User: The target is a bacterial nucleotidyltransferase substrate binding protein of the HI0074 family.

Target sequence: MTMNVSNQKLQDVWRECQRHVHHLRHALQSLEPELPLSGGRLAELDDEAVQDLDQFVLRFGKLQDAIGGRLLPAVLGYLQEPYEDRPMLDKLNRLEKLGYLPDVERWQELRAIRNRFAHDYPDDHEKNAALLNVAVESVTELVELLKRIEQKLDLPPLEEA

Starting minibinder: SEEKKEKLKYEVIVYRKTAEFFKSEFEKAVESGSEDALELLTLLSLAKRYFKKFVKKLKEYLQ

Advisor: The structures and binding effects described here, however plausible, are computed rather than measured.

User: Is the Tyr10→Trp candidate predicted to bind worse than our baseline, the starting design?

Advisor: Yes, worse. Tyr10, in the binder's first helix, rests against target Pro36, Ser38 and Arg41, hydrogen bonding to Arg41 and to the backbone of the other two. Tryptophan stays against Pro36 and Ser38 but gives up the Ser38 hydrogen bond and all contact with Arg41. Its larger ring may fit this loop less well, so Tyr10 stays.

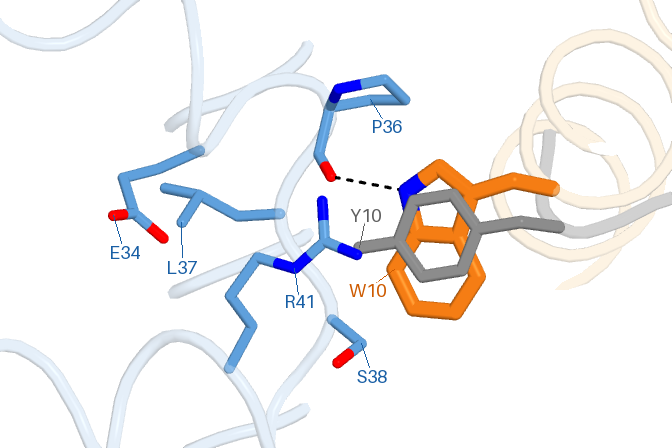
Tyr10→Trp beside target Pro36, Ser38 and Arg41, with the old side chain gray, the new one orange and target residues blue. Each close-up shows one of several predicted models, with close polar atoms joined by dashes; only those that persist from model to model count as bonds in the text.

User: Up, down, or flat: predicted binding after Glu25→Phe + Tyr50→Glu?

Advisor: Far down. In the baseline, Glu25 forms a salt bridge with target Arg116, while Tyr50, in the second helix, touches target Val134 and hydrogen bonds to Glu137. The candidate cannot be placed reliably on the target. Losing a salt bridge and bringing a negative charge near Glu137 could both hurt, but their effects cannot be separated.

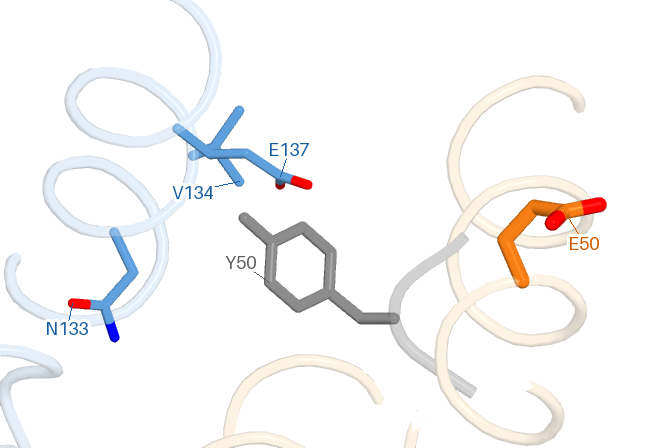
Tyr50→Glu near target Asn133, Val134 and Glu137, with the candidate laid onto the baseline's pose.

User: If the Leu38→Glu candidate were made, would it lose grip on the target?

Advisor: Yes, its grip is expected to loosen. Leu38, in the second helix, leans on target Gln108. Glutamate makes a hydrogen bond there instead, and binder Thr42 loses contact with target Ala112. The new bond may not repay the cost of drawing a charged group away from water.

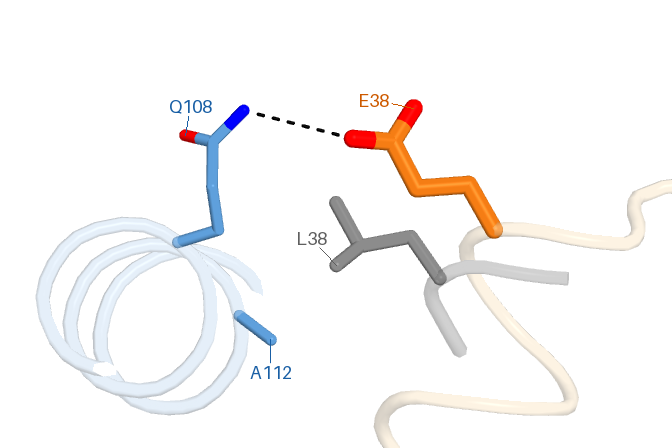
Leu38→Glu with target Gln108 and Ala112.

User: Would Leu43→Phe disrupt binding to the target?

Advisor: No, modelled binding looks undisturbed. Both side chains reach from the second helix to target Arg116, whose long carbon stem can accommodate a nonpolar neighbor. The ring finds no additional partner, and the baseline keeps leucine.

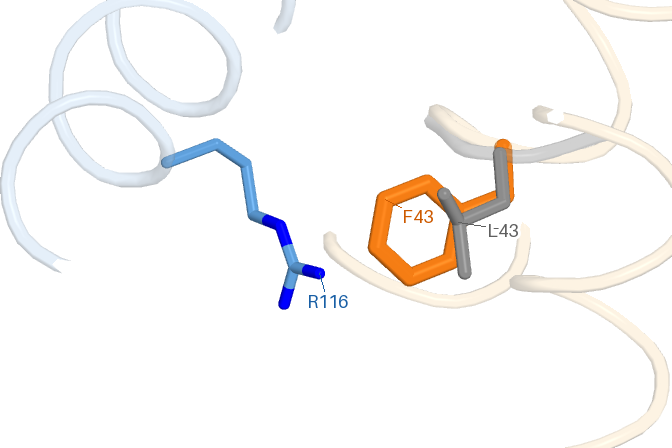
Leu43→Phe next to target Arg116.

User: Any binding penalty from Tyr10→Ser + Phe21→Trp?

Advisor: Yes, a predicted penalty. Serine keeps none of tyrosine's contacts with target Pro36, Ser38 and Arg41. Further along the first helix, Trp21 meets the same target residues as phenylalanine: Lys127, Ala130 and Leu131. Serine's short reach is a plausible cause, although the added bulk at position 21 could also matter.

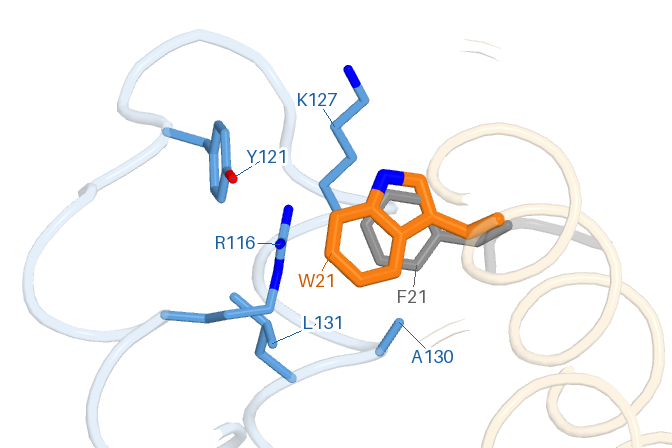
Phe21→Trp among target Lys127, Ala130 and Leu131.

User: Does Tyr10→Met strengthen how the binder holds onto the target?

Advisor: No, predicted binding stays roughly where it was. Methionine only grazes target Pro36 and Ser38, without tyrosine's hydrogen bonds. Elsewhere, binder Val14 gains target Asn133, binder Leu46 gains Glu109, and binder Thr18 trades Ala130 for Val134, while binder Glu11 and Phe22 lose target Pro36 and Val134, respectively. This rearrangement may offset the missing bonds. The baseline is unchanged.

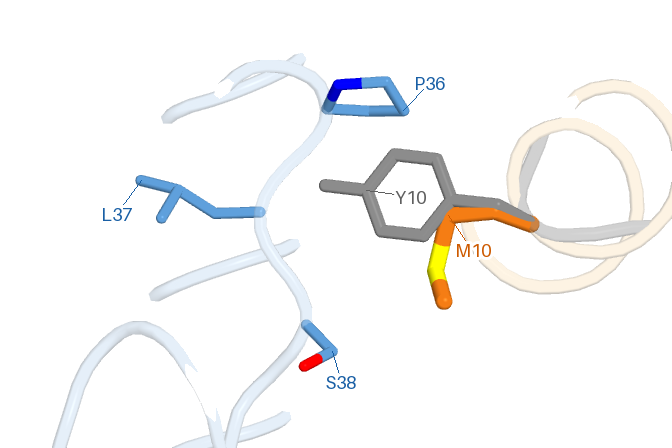
Tyr10→Met by target Pro36, Leu37 and Ser38, with the old binder laid onto the new pose.

User: Is the Thr18→Trp candidate worse at binding than the baseline?

Advisor: Yes, far worse in the prediction. Thr18 sits in the first helix against target Ala130, and with tryptophan no dependable bound arrangement emerges. Alanine lets a neighboring helix approach closely, so there is probably no room for a large double ring.

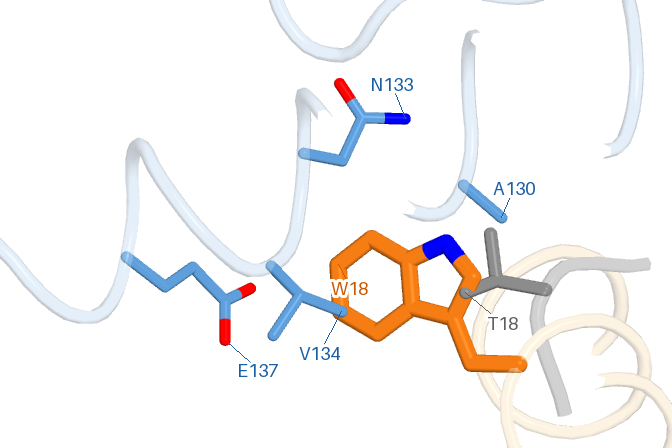
Thr18→Trp with target Ala130, Asn133 and Val134.

User: Up, down, or flat: binding after Val14→Leu?

Advisor: Down, as computed. Val14, in the first helix, nestles against target Pro36 and Ser38. Leucine contacts target Asn133 instead, while binder Tyr10 loses Ser38 and no longer lies against Arg41. The longer side chain seems to unsettle its neighbor's fit on the loop.

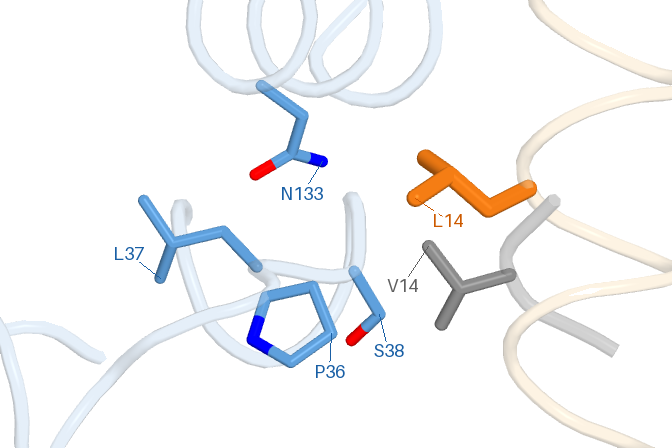
Val14→Leu with target Pro36, Ser38 and Asn133.

User: If the Phe22→Tyr + Arg49→Phe candidate were made, would it lose grip?

Advisor: Yes, its modelled grip loosens. In the first helix, Phe22 touches target Leu131 and Val134; tyrosine swaps Leu131 for Ala130 and bonds to its backbone. In the second, Arg49 forms salt bridges with target Glu137 and Glu141, despite sitting near positive Arg106; phenylalanine merely rests on Glu137. Binder Tyr15 and Leu38 gain contacts, but binder Ser45 and Tyr50 lose hydrogen bonds to target Glu109 and Glu137. Weaker pairing with these acidic residues may be responsible, though neither mutation is tested alone.

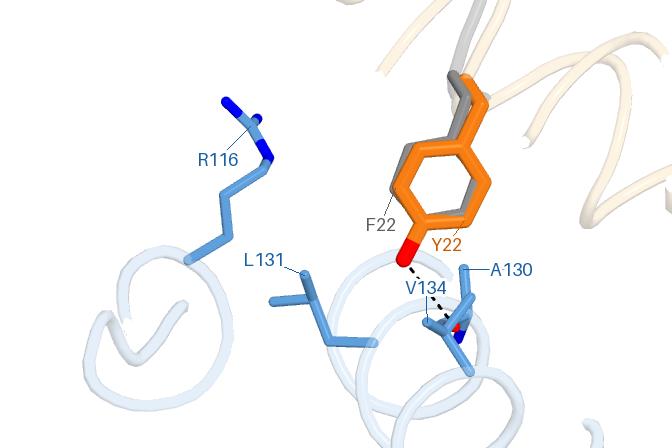
Phe22→Tyr near target Ala130, Leu131 and Val134.

User: Would Leu38→His disrupt binding?

Advisor: No, it appears undisturbed in the prediction. Histidine lies against target Gln108 as leucine does, although binder Leu43 loses touch with target Arg116. The position seems to accept a mostly neutral ring more readily than negative glutamate. The starting design remains the baseline.

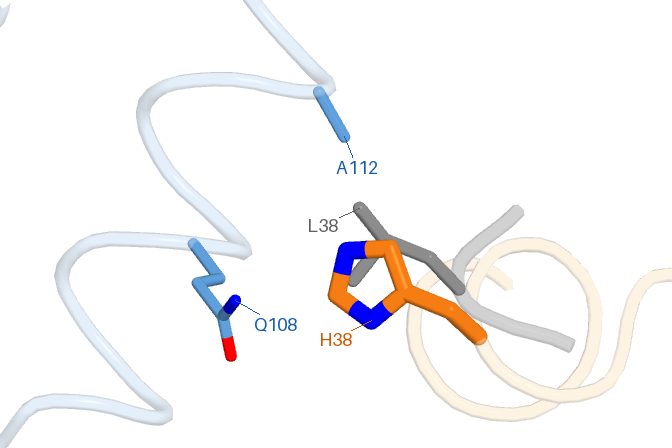
Leu38→His beside target Gln108 and Ala112.

User: Any binding penalty from Thr18→Asn?

Advisor: None; it's a large predicted bonus. Asparagine keeps threonine's contact with target Ala130. Binder Tyr15 now reaches target Pro36 and binder Leu38 reaches Glu109, while binder Ser45 loses its hydrogen bond to that glutamate. A compact polar side chain may suit a spot too tight for tryptophan, but these contacts don't explain so large a gain. This candidate becomes the baseline.

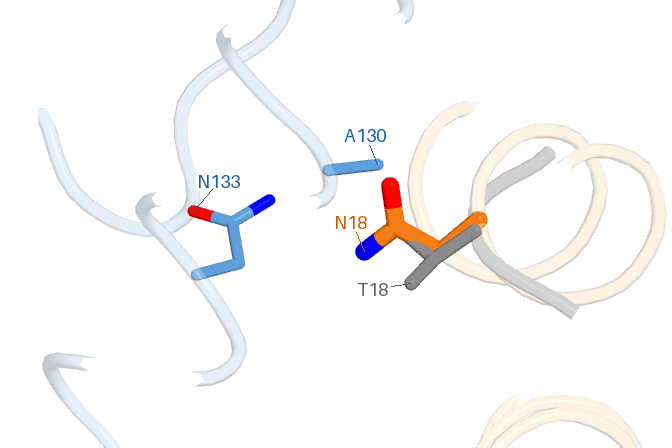
Thr18→Asn with target Ala130 and Asn133.

User: Does Lys56→Glu strengthen the binder's hold?

Advisor: No, computed binding stays about level. Neither side chain, late in the second helix, makes a lasting contact with the target, which probably explains why reversing the charge matters so little. Lys56 stays.

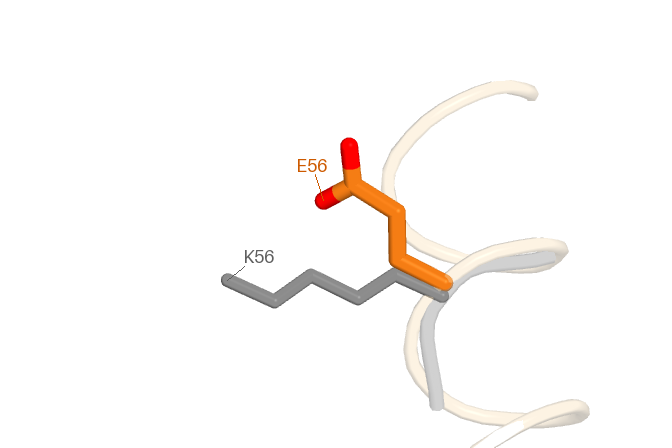
Lys56→Glu, with no target residue close enough to be drawn.

User: Is the Leu38→Ile candidate worse at binding than the baseline?

Advisor: No, they're predicted to be comparable. Leucine now touches target Gln108 and Glu109, whereas the similarly nonpolar isoleucine touches only Gln108. The Glu109 contact apparently contributes little, and the baseline retains leucine.

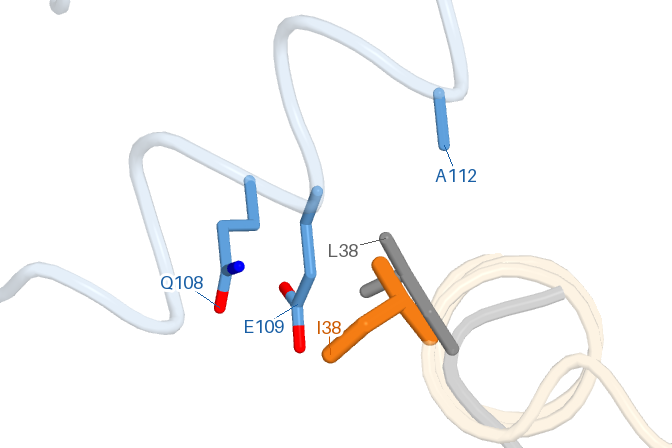
Leu38→Ile near target Gln108, Glu109 and Ala112.

User: Up, down, or flat: predicted binding after Tyr10→Arg?

Advisor: Down. Tyrosine's contacts with target Pro36, Ser38 and Arg41 vanish, and arginine settles on no partner, although binder Val14 picks up target Leu37. A positive charge may be unwelcome near Arg41, which would fit with neutral methionine being tolerated.

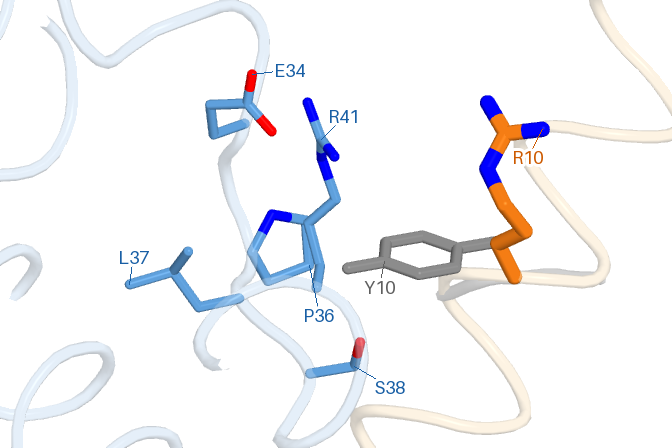
Tyr10→Arg by target Pro36, Ser38 and Arg41.

User: If the Phe21→Val candidate were made, would it lose grip on the target?

Advisor: No, its grip is expected to tighten. Phenylalanine contacts target Lys127, Ala130 and Leu131; valine keeps the first two and exchanges Leu131 for Glu126. Binder Glu25 gains a salt bridge with Lys127, and binder Lys28 no longer sits close to that like charge, though binder Lys17 loses its bridge to Glu126. The smaller side chain may let the charges around Lys127 pair more favorably. Val21 joins Asn18 in the baseline.

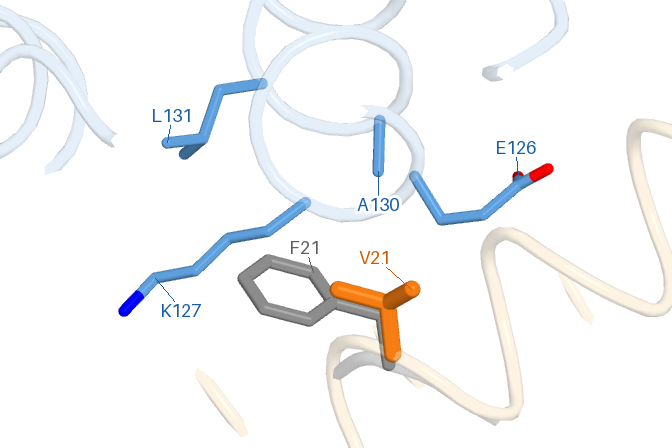
Phe21→Val among target Glu126, Lys127, Ala130 and Leu131.

User: Would Leu43→Met + Tyr50→Phe disrupt binding?

Advisor: No, the pair enhances predicted binding. Where leucine touches only target Arg116, flexible methionine also reaches Ala112 and Ile113. Phe50 gives up tyrosine's hydrogen bonds to target Glu137 and the Val134 backbone, but lies across Val134, Glu137, Ser138 and Glu141. Binder Tyr15 gains target Asn133 and Glu137, while binder Tyr10 and Val14 release Ser38. Broader packing may outweigh the lost bonds, though neither mutation can be credited alone. Both enter the baseline.

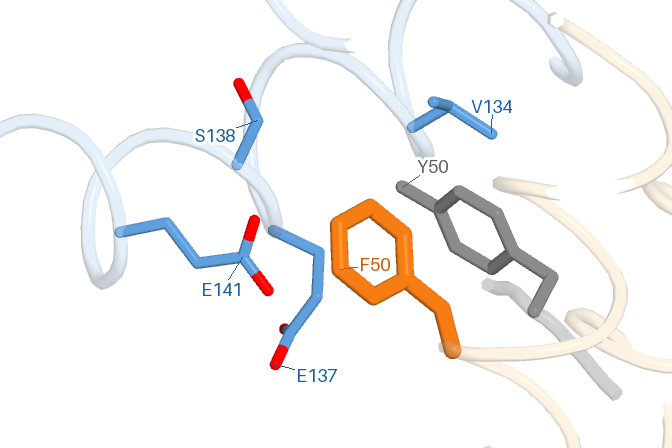
Tyr50→Phe with target Val134, Glu137, Ser138 and Glu141, the old binder laid onto the new pose.

User: Does Phe50→Tyr + Phe54→Tyr strengthen how the binder holds on?

Advisor: No, modelled binding is roughly unchanged. Both second-helix rings already touch target Glu137. As tyrosines, position 50 hydrogen bonds to target Glu141 but leaves Ser138, and position 54 bonds to Glu137. Binder Lys17 gains target Glu126, while binder Tyr15 loses Glu137. The new bonds may simply replace bonds to water, and neither mutation is kept.

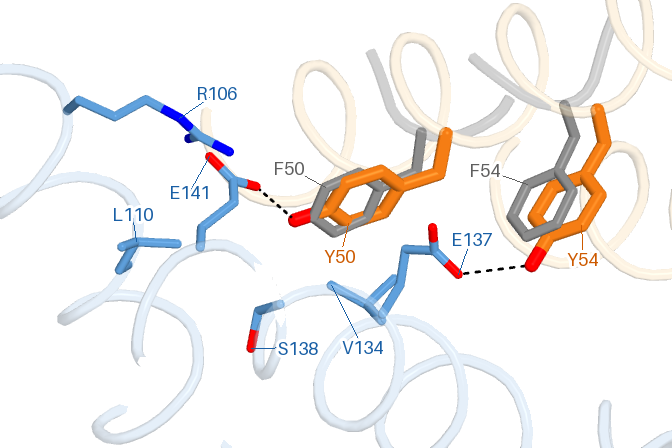
Phe50→Tyr + Phe54→Tyr near target Val134, Glu137, Ser138 and Glu141.

User: Which design is best overall?

Advisor: The one carrying Thr18→Asn + Phe21→Val + Leu43→Met + Tyr50→Phe, which is predicted to bind far better than the start.

Its sequence: SEEKKEKLKYEVIVYRKNAEVFKSEFEKAVESGSEDALELLTMLSLAKRFFKKFVKKLKEYLQ

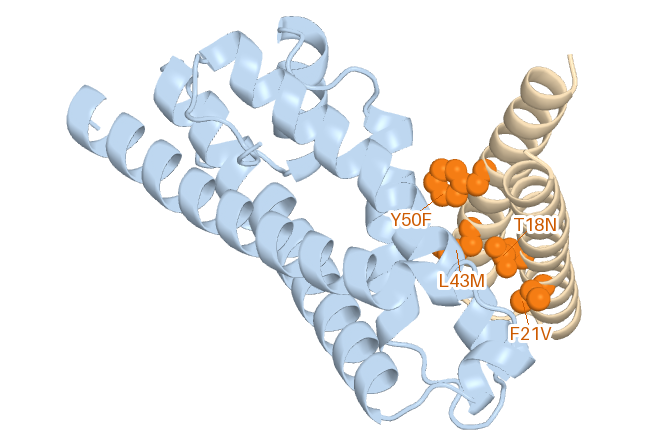
The whole final complex, with the target pale blue, the binder pale orange and the mutated side chains as orange spheres.

User: What does this target want from a binder?

Advisor: On the binder's first helix, the predictions favor Tyr10 and a small Val14 against the target's Pro36 loop, with methionine tolerated at 10 and Tyr15 spanning to target Asn133. Facing target Ala130, they favor modest side chains: valine at 21, and asparagine at 18, which in the final model also hydrogen bonds to Asn133.

On the second helix, they favor nonpolar Met43, Leu46 and Phe50 over the target surface around Ile113 and Val134. Complementary charges surround this core: binder Asp36 and Glu39 pair with target Arg116, binder Glu25 with Lys127, binder Arg49 with Glu109 and Glu141, and binder Lys53 with Glu137.

The predictions argue against tryptophan at 18, leucine at 14, tryptophan or arginine at 10, and glutamate at 38. Replacing Glu25 or Arg49 with phenylalanine, or putting glutamate at 50, also looks risky, though that evidence comes only from paired mutations.